Shaping a minibinder to a hydrophobic patch on a bacterial methyltransferase

The site considered here, on a bacterial type 11 methyltransferase, poses a problem of chemical complementarity. Leucines, a valine, a proline and several aromatic rings form a largely helical, nonpolar surface, interrupted by a few charged side chains. A binder must cover these irregular shapes closely enough to exclude water, without burying a polar group that has no partner.

The target sequence is: MKTYSSIPGDEPVREIPCYVCGSEERLPFWKGEGFGYVRCRACGFVYQYPQPVPRALHARYDQRYFQYELENEENFFQLMLKGLRDVGFFWLERTLPVRRFLDIGCATGRLIAHLSSRGWETKGVEICHHSVCHAREHHGVDVFEGTLEEAPFEPESFSVIHSSHVIEHVPDPVSFLERIHSLLVPGGWCILVTPNREGLQARLLKERWRSAIPDHVFLFTKRHLSRLLVRAGLSPVRWKTWGGIAKGLAPEYLKRPLDVLAKWWGFGDVMIVLSRKTGALLDR

The starting design, a helical minibinder of 65 residues, is: DDEEEMREALAYFVRLADEVDAEAVAALFSLIIETGGPPNEGMVELTRRNFGPKYVKLFFGIDDN

Predicted structure:
């Protein structure tokens, strides 16, 4: 999957603690052009510091971003379907008493259009104006333009909430996950997709890793994401990864079997996690 | 179903080790462990059950003595 990258600017910034453990002790980590990552000294979580303020992060979703999403619409849709199958979404589809689906960062709306045709009641959230217009006009889907925080959804409204390649961009992943928890019905499910910082490609390529870009303000590992999920009352049930070895790093005949191993082993470049809502938020 | 997909991928590497270069396969799996962490218990047990302790050691560095 091609990774979109905005152009970093001279933007206002804010100082943050490690969102996973709260520590303010940090070490330099990776550096890019016009941005850099630190590593939390206490728990190892990797994040950009200082970070652009929320409004600067949101300004990155312009017409260039829309064109990128549109050009890749069908490819991204097929990858999302594969990920959903891998974590058992279609088994859930057959067993859930209510089919209400929220897609956070739904881009052009292609996925929720498909799920609507399968009988789901769907809603989307998307910050990119052009993507929202396309989703409404071309796919006829119900999309709120804005952030999840701004969306006027009622608590316990959705049986499944899906978000692909969003959490690494959000200013406050703790609040993001808490909002997801509140919006799920009792026993509801959350599906997240995000780059895997402990994957093979990330470890081999380091700061040259395709996902080490200015737009990705948090670089999650399975462990760090699990901690945030559990704290937010979202218990991980199934993990898969994909994207085994980058083109050119291994002979072509190895790629297919390595991609299968990546799925099950956890060294893939992108991770997907299915989590179940627990009855209440766990320890803070 | 999930086990069968994983078994087929592992079987491919068993054949590659037997027919081409066992040291190269071991080096590749060692690199994967160093970067992606240890394999899950299901993968190790599936390897043991279907291919035996020789490949458990070759792939994962685990001795079943």
């Amino acid at each position: 999957m091609k990774t979109y990258s905005s152009i970093p600017g001279d933007e206002p910034v804010r100082e943050i603690p490690c969102y996973v453990c709260g520590s303010e002790e940090r070490l330099p980590f990776w550096k890019g052009e016009g941005f850099g990552y630190v590593r939390c000294r206490a728990c190892g979580f990797v994040y950009q510091y200082p970070q652009p303020v929320p409004r600067a992060l949101h300004a990155r979703y312009d017409q260039r971003y829309f064109q990128y999403e549109l050009e890749n619409e069908e490819n991204f849709f097929q990858l999302m379907l594969k990920g959903l199958r891998d974590v058992g979404f279609f088994w859930l589809e057959r067993t859930l008493p209510v089919r209400r689906f929220l897609d956070i960062g739904c881009a052009t709306g292609r996925l929720i259009a498909h799920l609507s045709s399968r009988g789901w009641e769907t809603k989307g959230v998307e910050i990119c104006h052009h993507s929202v217009c396309h989703a409404r006009e071309h796919h006829g889907v119900d999309v709120f333009e804005g952030t999840l925080e701004e969306a006027p959804f009622e608590p316990e409204s959705f049986s499944v909430i899906h978000s692909s390649h969003v959490i690494e961009h959000v200013p406050d992943p703790v609040s993001f996950l808490e909002r997801i928890h509140s919006l799920l019905v009792p026993g509801g499910w959350c599906i997240l997709v995000t780059p895997n910082r402990e994957g093979l490609q990330a470890r081999l390529l380091k700061e040259r890793w395709r996902s080490a870009i200015p737009d990705h303000v948090f670089l999650f590992t399975k462990r760090h994401l699990s901690r945030l999920l559990v704290r937010a009352g979202l218990s991980p049930v199934r993990w898969k990864t994909w994207g085994g070895i980058a083109k050119g790093l291994a002979p072509e005949y190895l790629k297919r079997p390595l991609d299968v191993l990546a799925k099950w082993w956890g060294f893939g470049d992108v991770m997907i996690v299915l989590s179940r809502k627990t009855g209440a938020l766990l320890d803070r | 179903d999930d086990e069968e997909e994983m078994r087929e991928a592992l079987a491919y590497f068993v054949r590659l080790a037997d027919e081409v270069d066992a040291e190269a396969v071991a080096a590749l799996f060692s690199l994967i462990i160093e970067t992606g962490g240890p394999p899950n218990e299901g993968m190790v047990e599936l390897t043991r059950r279907n291919f035996g302790p020789k490949y458990v050691k070759l792939f994962f560095g685990i001795d079943d003595n």

All structures and outcomes are computed rather than measured, with the effect of each change inferred from how a predictive model rates the interface. Each round alters the best design so far, called the incumbent, and is judged against it. Residues numbered up to 65 here belong to the binder, and those with higher numbers to the target.

1. The change E5->I replaces a glutamate in helix 1 that rests against target V260, forms a salt bridge with K263 and hydrogen bonds to W264. The predicted verdict is an impaired binder, and the starting design stays. The variant cannot be placed reliably on the target. Isoleucine could still touch a valine, but it can make neither polar interaction, which probably accounts for the loss.

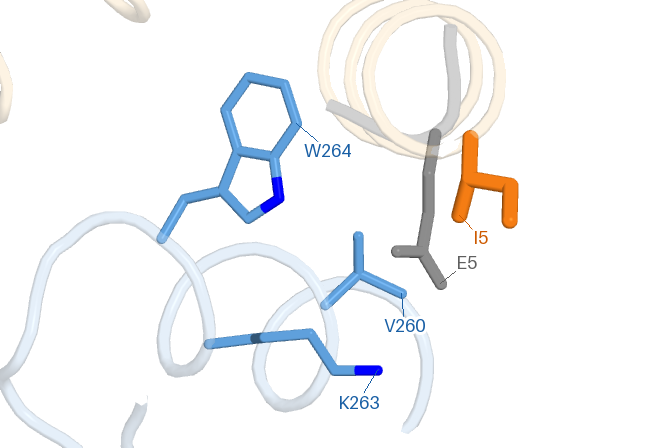
E5->I beside target V260, K263 and W264, with the old side chain gray, the new one orange and target residues blue. In every panel, a dashed line is a polar contact in that particular model; the description keeps to bonds found in a majority of the models.

2. The pair L31->P/I32->F alters helix 2, where L31 has no consistent target contact and I32 lies against target W265 and F267. This variant is predicted to bind more loosely and is set aside. No dependable binding geometry emerges. Proline may disrupt the helix, or phenylalanine may crowd the target's rings, but the two effects cannot be separated.

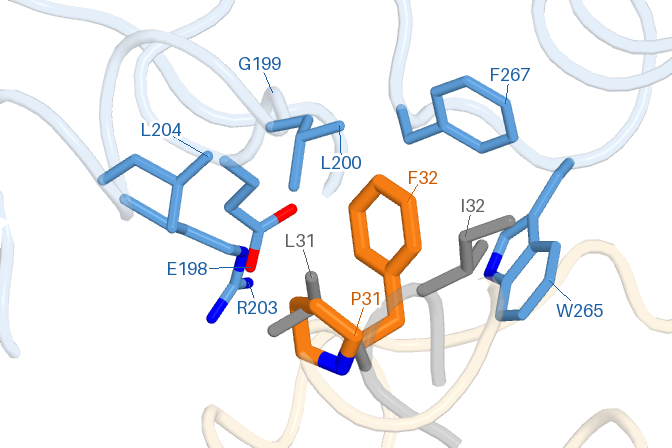
L31->P/I32->F with target residues including L200, L204, W265 and F267.

3. In T35->R/M43->L, the original threonine in helix 2 touches target L200 and R203, and the methionine in helix 3 touches W264 and W265. For predicted binding, the combination is detrimental, so it is dropped. Its placement on the target is uncertain. Repulsion between the new arginine and target R203 is plausible, although the shorter, branched leucine might also fit the tryptophans less well.

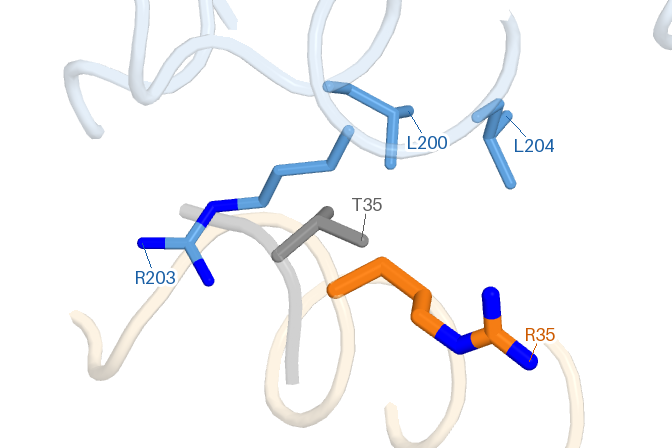
T35->R beside target L200, R203 and L204.

4. The change L10->R replaces a helix 1 leucine that contacts target L261. The computed outcome is a large loss of binding, and leucine is retained. The model finds no convincing arrangement of the complex. A likely cause is the cost of burying a charge among nonpolar side chains, which could disturb the binder's own packing as well as the interface.

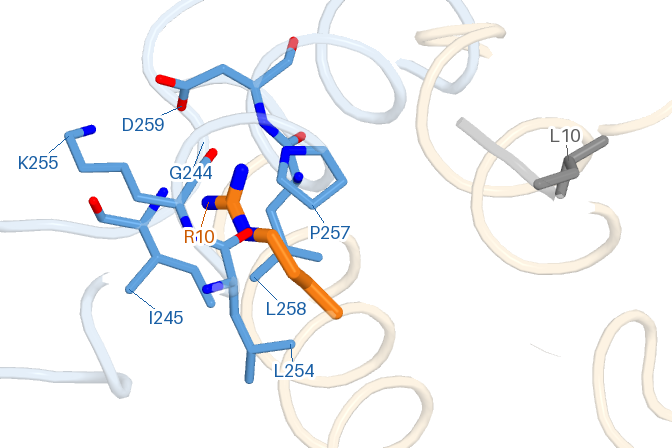
L10->R, laid onto the earlier design's pose, with target residues including L254, P257 and L258.

5. The pair E34->S/P39->W replaces a helix 2 glutamate with no regular target partner and a loop proline that leans on target W265. The variant shows essentially unchanged binding in the prediction and is not carried forward. S34 remains unengaged, while W39 reaches target K222, W239, T241, W265 and G266. However, binder G37 loses its backbone hydrogen bond to W265, N40 loses its bond to the backbone of W264, and M43 parts from W264. The added surface may simply offset these losses.

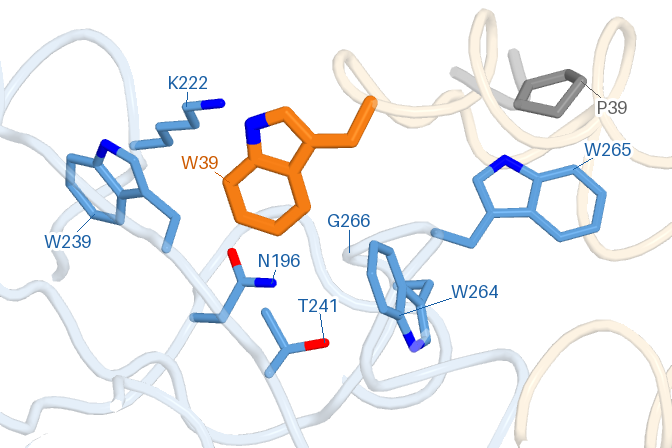
P39->W, with the old binder laid onto the new pose, near target K222, W239, T241, W265 and G266.

6. With L31->D/I32->V, the changes again fall on the unengaged L31 and on I32, which meets target W265 and F267. Predicted binding is weakened relative to the incumbent, which stays. The modelled complex is too uncertain to yield contacts. Aspartate is a poor helix former and valine may leave a gap beside the aromatic rings, so either could be responsible.

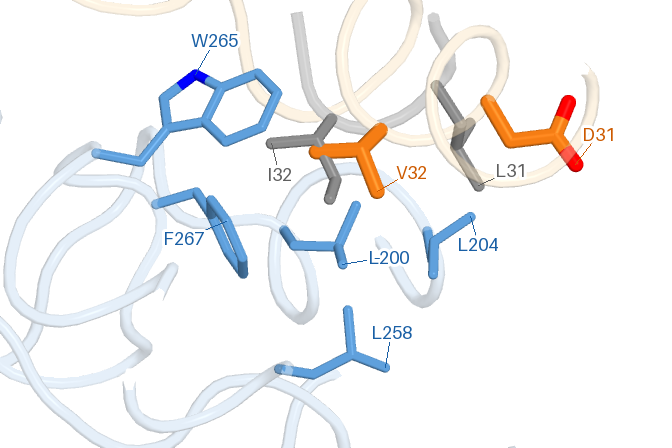
L31->D/I32->V with target L200, L204, L258, W265 and F267.

7. The change E34->S is made alone, at a position without sustained target contact. The predicted verdict is an equivalent binder, and E34 is kept. Serine does not engage the target either. Read with round 5, this suggests that neither change in that pair has much net effect.

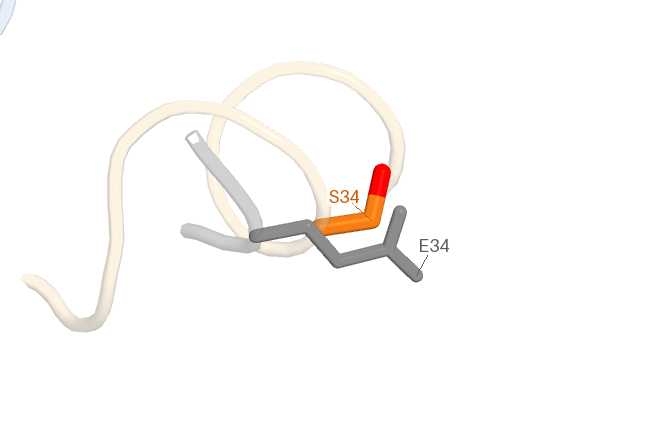
E34->S, with no target residue close enough to be drawn.

8. In A9->M/I33->Y, the alanine of helix 1 sits against target V260 and the isoleucine of helix 2 against W265. The variant is expected to bind more loosely and is discarded. It has no well-defined position on the target. Both changes enlarge side chains that already touch their partners, so crowding at one or both sites is a reasonable inference.

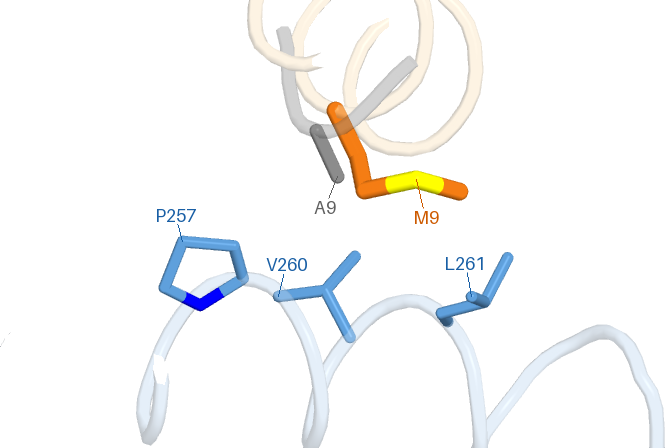
A9->M beside target P257, V260 and L261.

9. The pair F13->W/F29->N replaces two phenylalanines: F13 covers target P257, L258 and L261, and F29 spans L261 and W265. For modelled binding, the pair is detrimental, and both phenylalanines remain. No trustworthy complex is obtained. Tryptophan may be too bulky for its space, while asparagine puts a small polar amide in a hydrophobic setting, but this round cannot apportion the loss.

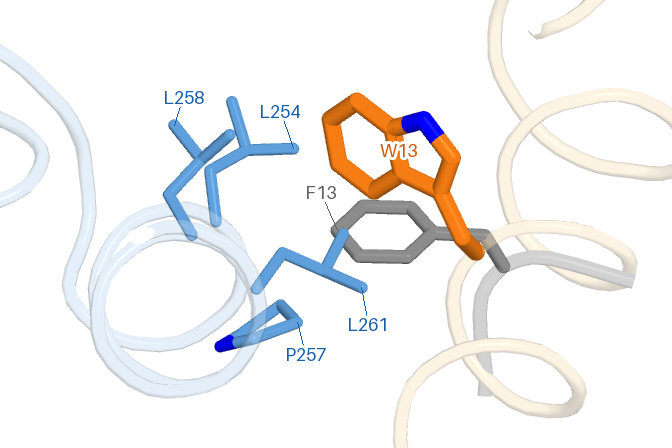
F13->W beside target L254, P257, L258 and L261.

10. The change P38->M affects a loop proline that only grazes target W265. The predicted outcome is a gain in binding, and the variant becomes the incumbent. Methionine also makes only glancing contact with W265, so the contacts do not explain the gain. One possibility is that removing the proline ring lets the loop backbone settle more favorably.

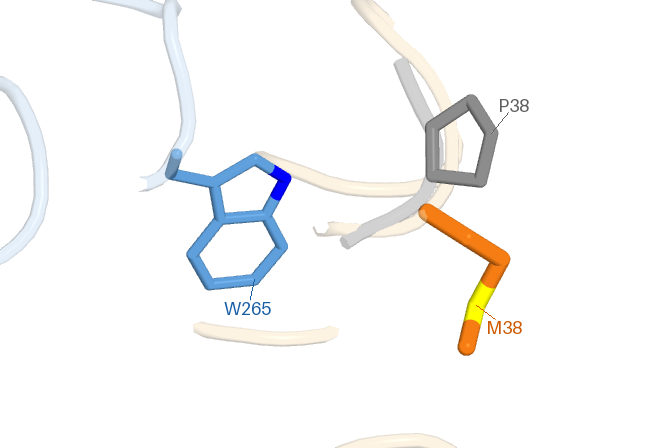
P38->M beside target W265.

11. The change N40->P, in the same loop, replaces an asparagine that hydrogen bonds to the backbone of target W264. The variant shows improved predicted binding and takes over as incumbent, carrying M38 with it. Proline gives up the hydrogen bond and rests on target W265, while binder D2 gains a salt bridge with target R238. Proline rings pack well against aromatic faces and restrict backbone motion, and these properties may outweigh the lost bond.

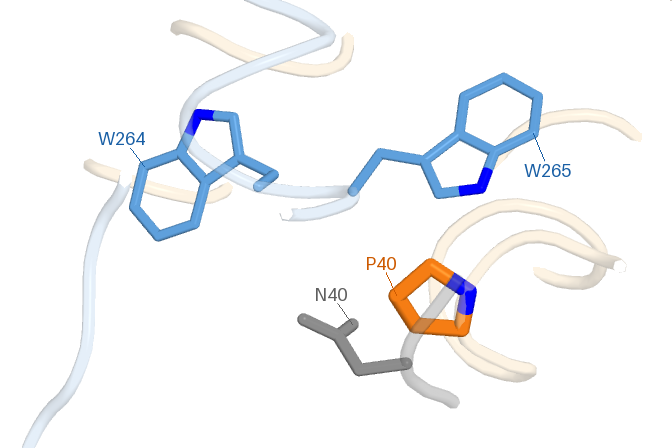
N40->P beside target W264 and W265.

12. The pair E5->K/L31->K introduces two lysines. In this incumbent, E5 touches target V260 and pairs with K263, and L31 now contacts target L204. Computed binding is greatly weakened relative to the incumbent, and the pair is rejected. The binder has no credible placement. K5 would turn attraction to K263 into repulsion, consistent with the value of glutamate suggested by round 1, but a charge beside L204 could also contribute.

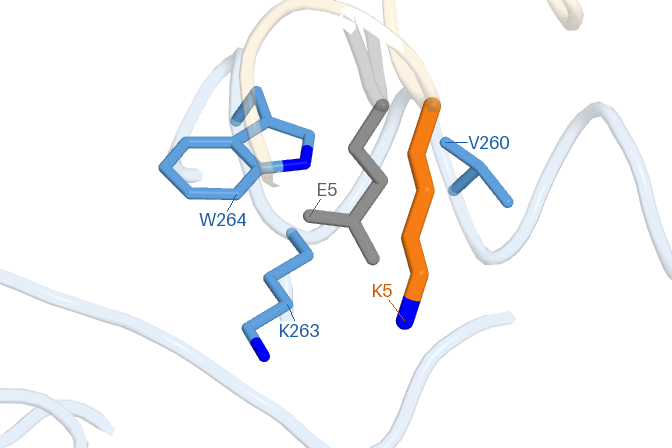
E5->K beside target V260, K263 and W264.

13. In Y12->F/G36->V, the helix 1 tyrosine touches target P257 and hydrogen bonds to the backbone of Y253, while the helix 2 glycine scarcely reaches R203. The predicted verdict is an improved binder, and both changes join the incumbent. F12 lies against target Y253, L254 and P257, and V36 against L200 and F267. Elsewhere, binder E5 regains its hydrogen bond to W264, T35 reaches L204 and the M38 backbone bonds to W265, although L10 leaves L261. Fuller hydrophobic coverage probably explains the gain, but neither change can be credited alone.

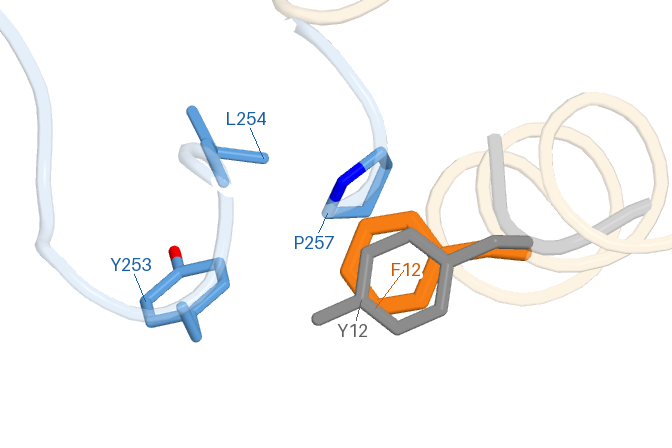
Y12->F beside target Y253, L254 and P257.

14. The change T35->V exchanges a hydroxyl for a methyl group in a residue that contacts target L200, R203 and L204 and hydrogen bonds to R203 through its backbone. The variant is predicted to bind more loosely, so threonine stays. Valine preserves all these interactions, while binder V36 gains contact with W265 and F12 loses Y253. The local contacts offer no clear explanation, though a small polar group may suit the neighborhood of R203 better.

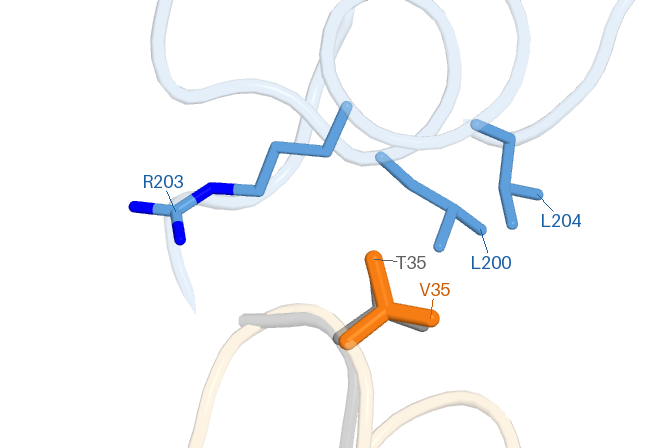
T35->V beside target L200, R203 and L204.

15. The change I32->M replaces the isoleucine lying against target W265 and F267. For predicted binding it is strongly detrimental, and it is not adopted. Methionine keeps both partners and adds target L258; binder V36 gains R203 and W265, while E5 loses its hydrogen bond to W264. These shifts hardly explain so large a loss. The longer, more flexible chain may fit less precisely despite touching more of the target.

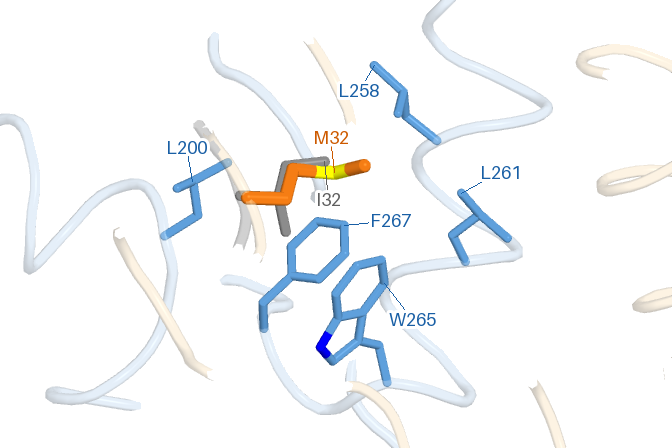
I32->M with target L200, L258, L261, W265 and F267.

The best design overall is the incumbent from round 13. It carries Y12->F/G36->V/P38->M/N40->P, has a confidently modelled interface, and is predicted to bind far better than the starting design.

Its sequence is: DDEEEMREALAFFVRLADEVDAEAVAALFSLIIETVGMPPEGMVELTRRNFGPKYVKLFFGIDDN

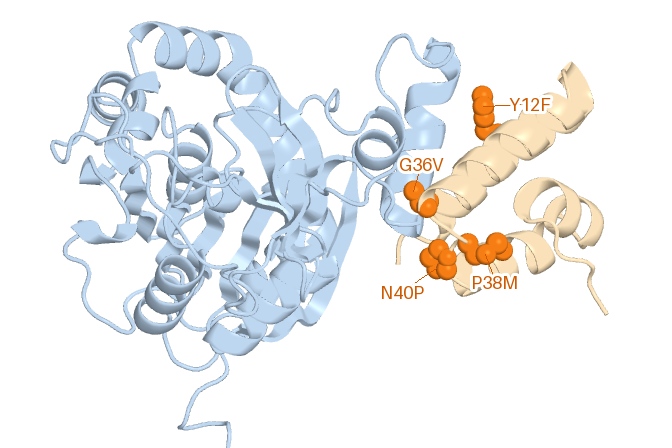
The final complex, with the target pale blue, the binder pale orange and the side chains that differ from the start as orange spheres.

Against this target, the predictions favor a closely fitted hydrophobic face. Binder F12 and F13 cover the stretch from target Y253 to L261, while F29, I32, I33 and M43 gather around W265, and V36 extends the coverage across L200 and F267. Along helix 1, A9 meets target V260, and D2 and M6 meet W264. The binder's loop does best with methionine at 38 and proline at 40, presenting backbone hydrogen bonds from G37 and M38, and the rings of P39 and P40, to target W265. Near the target's positive charges, the preferred residues are glutamate at 5, paired with K263, and threonine at 35, beside R203. Serine at 34 is tolerated, with or without tryptophan at 39.

The predictions disfavor arginine at binder position 10, loss of the glutamate at 5, and even the conservative replacements methionine at 32 and valine at 35. Paired changes warn, less specifically, against proline or charge at 31, added bulk at 9, 13 or 33, a small polar residue at 29, and arginine at 35. Overall, the predictions favor side chains matched in shape and polarity to their surroundings over those that merely reach more of the target.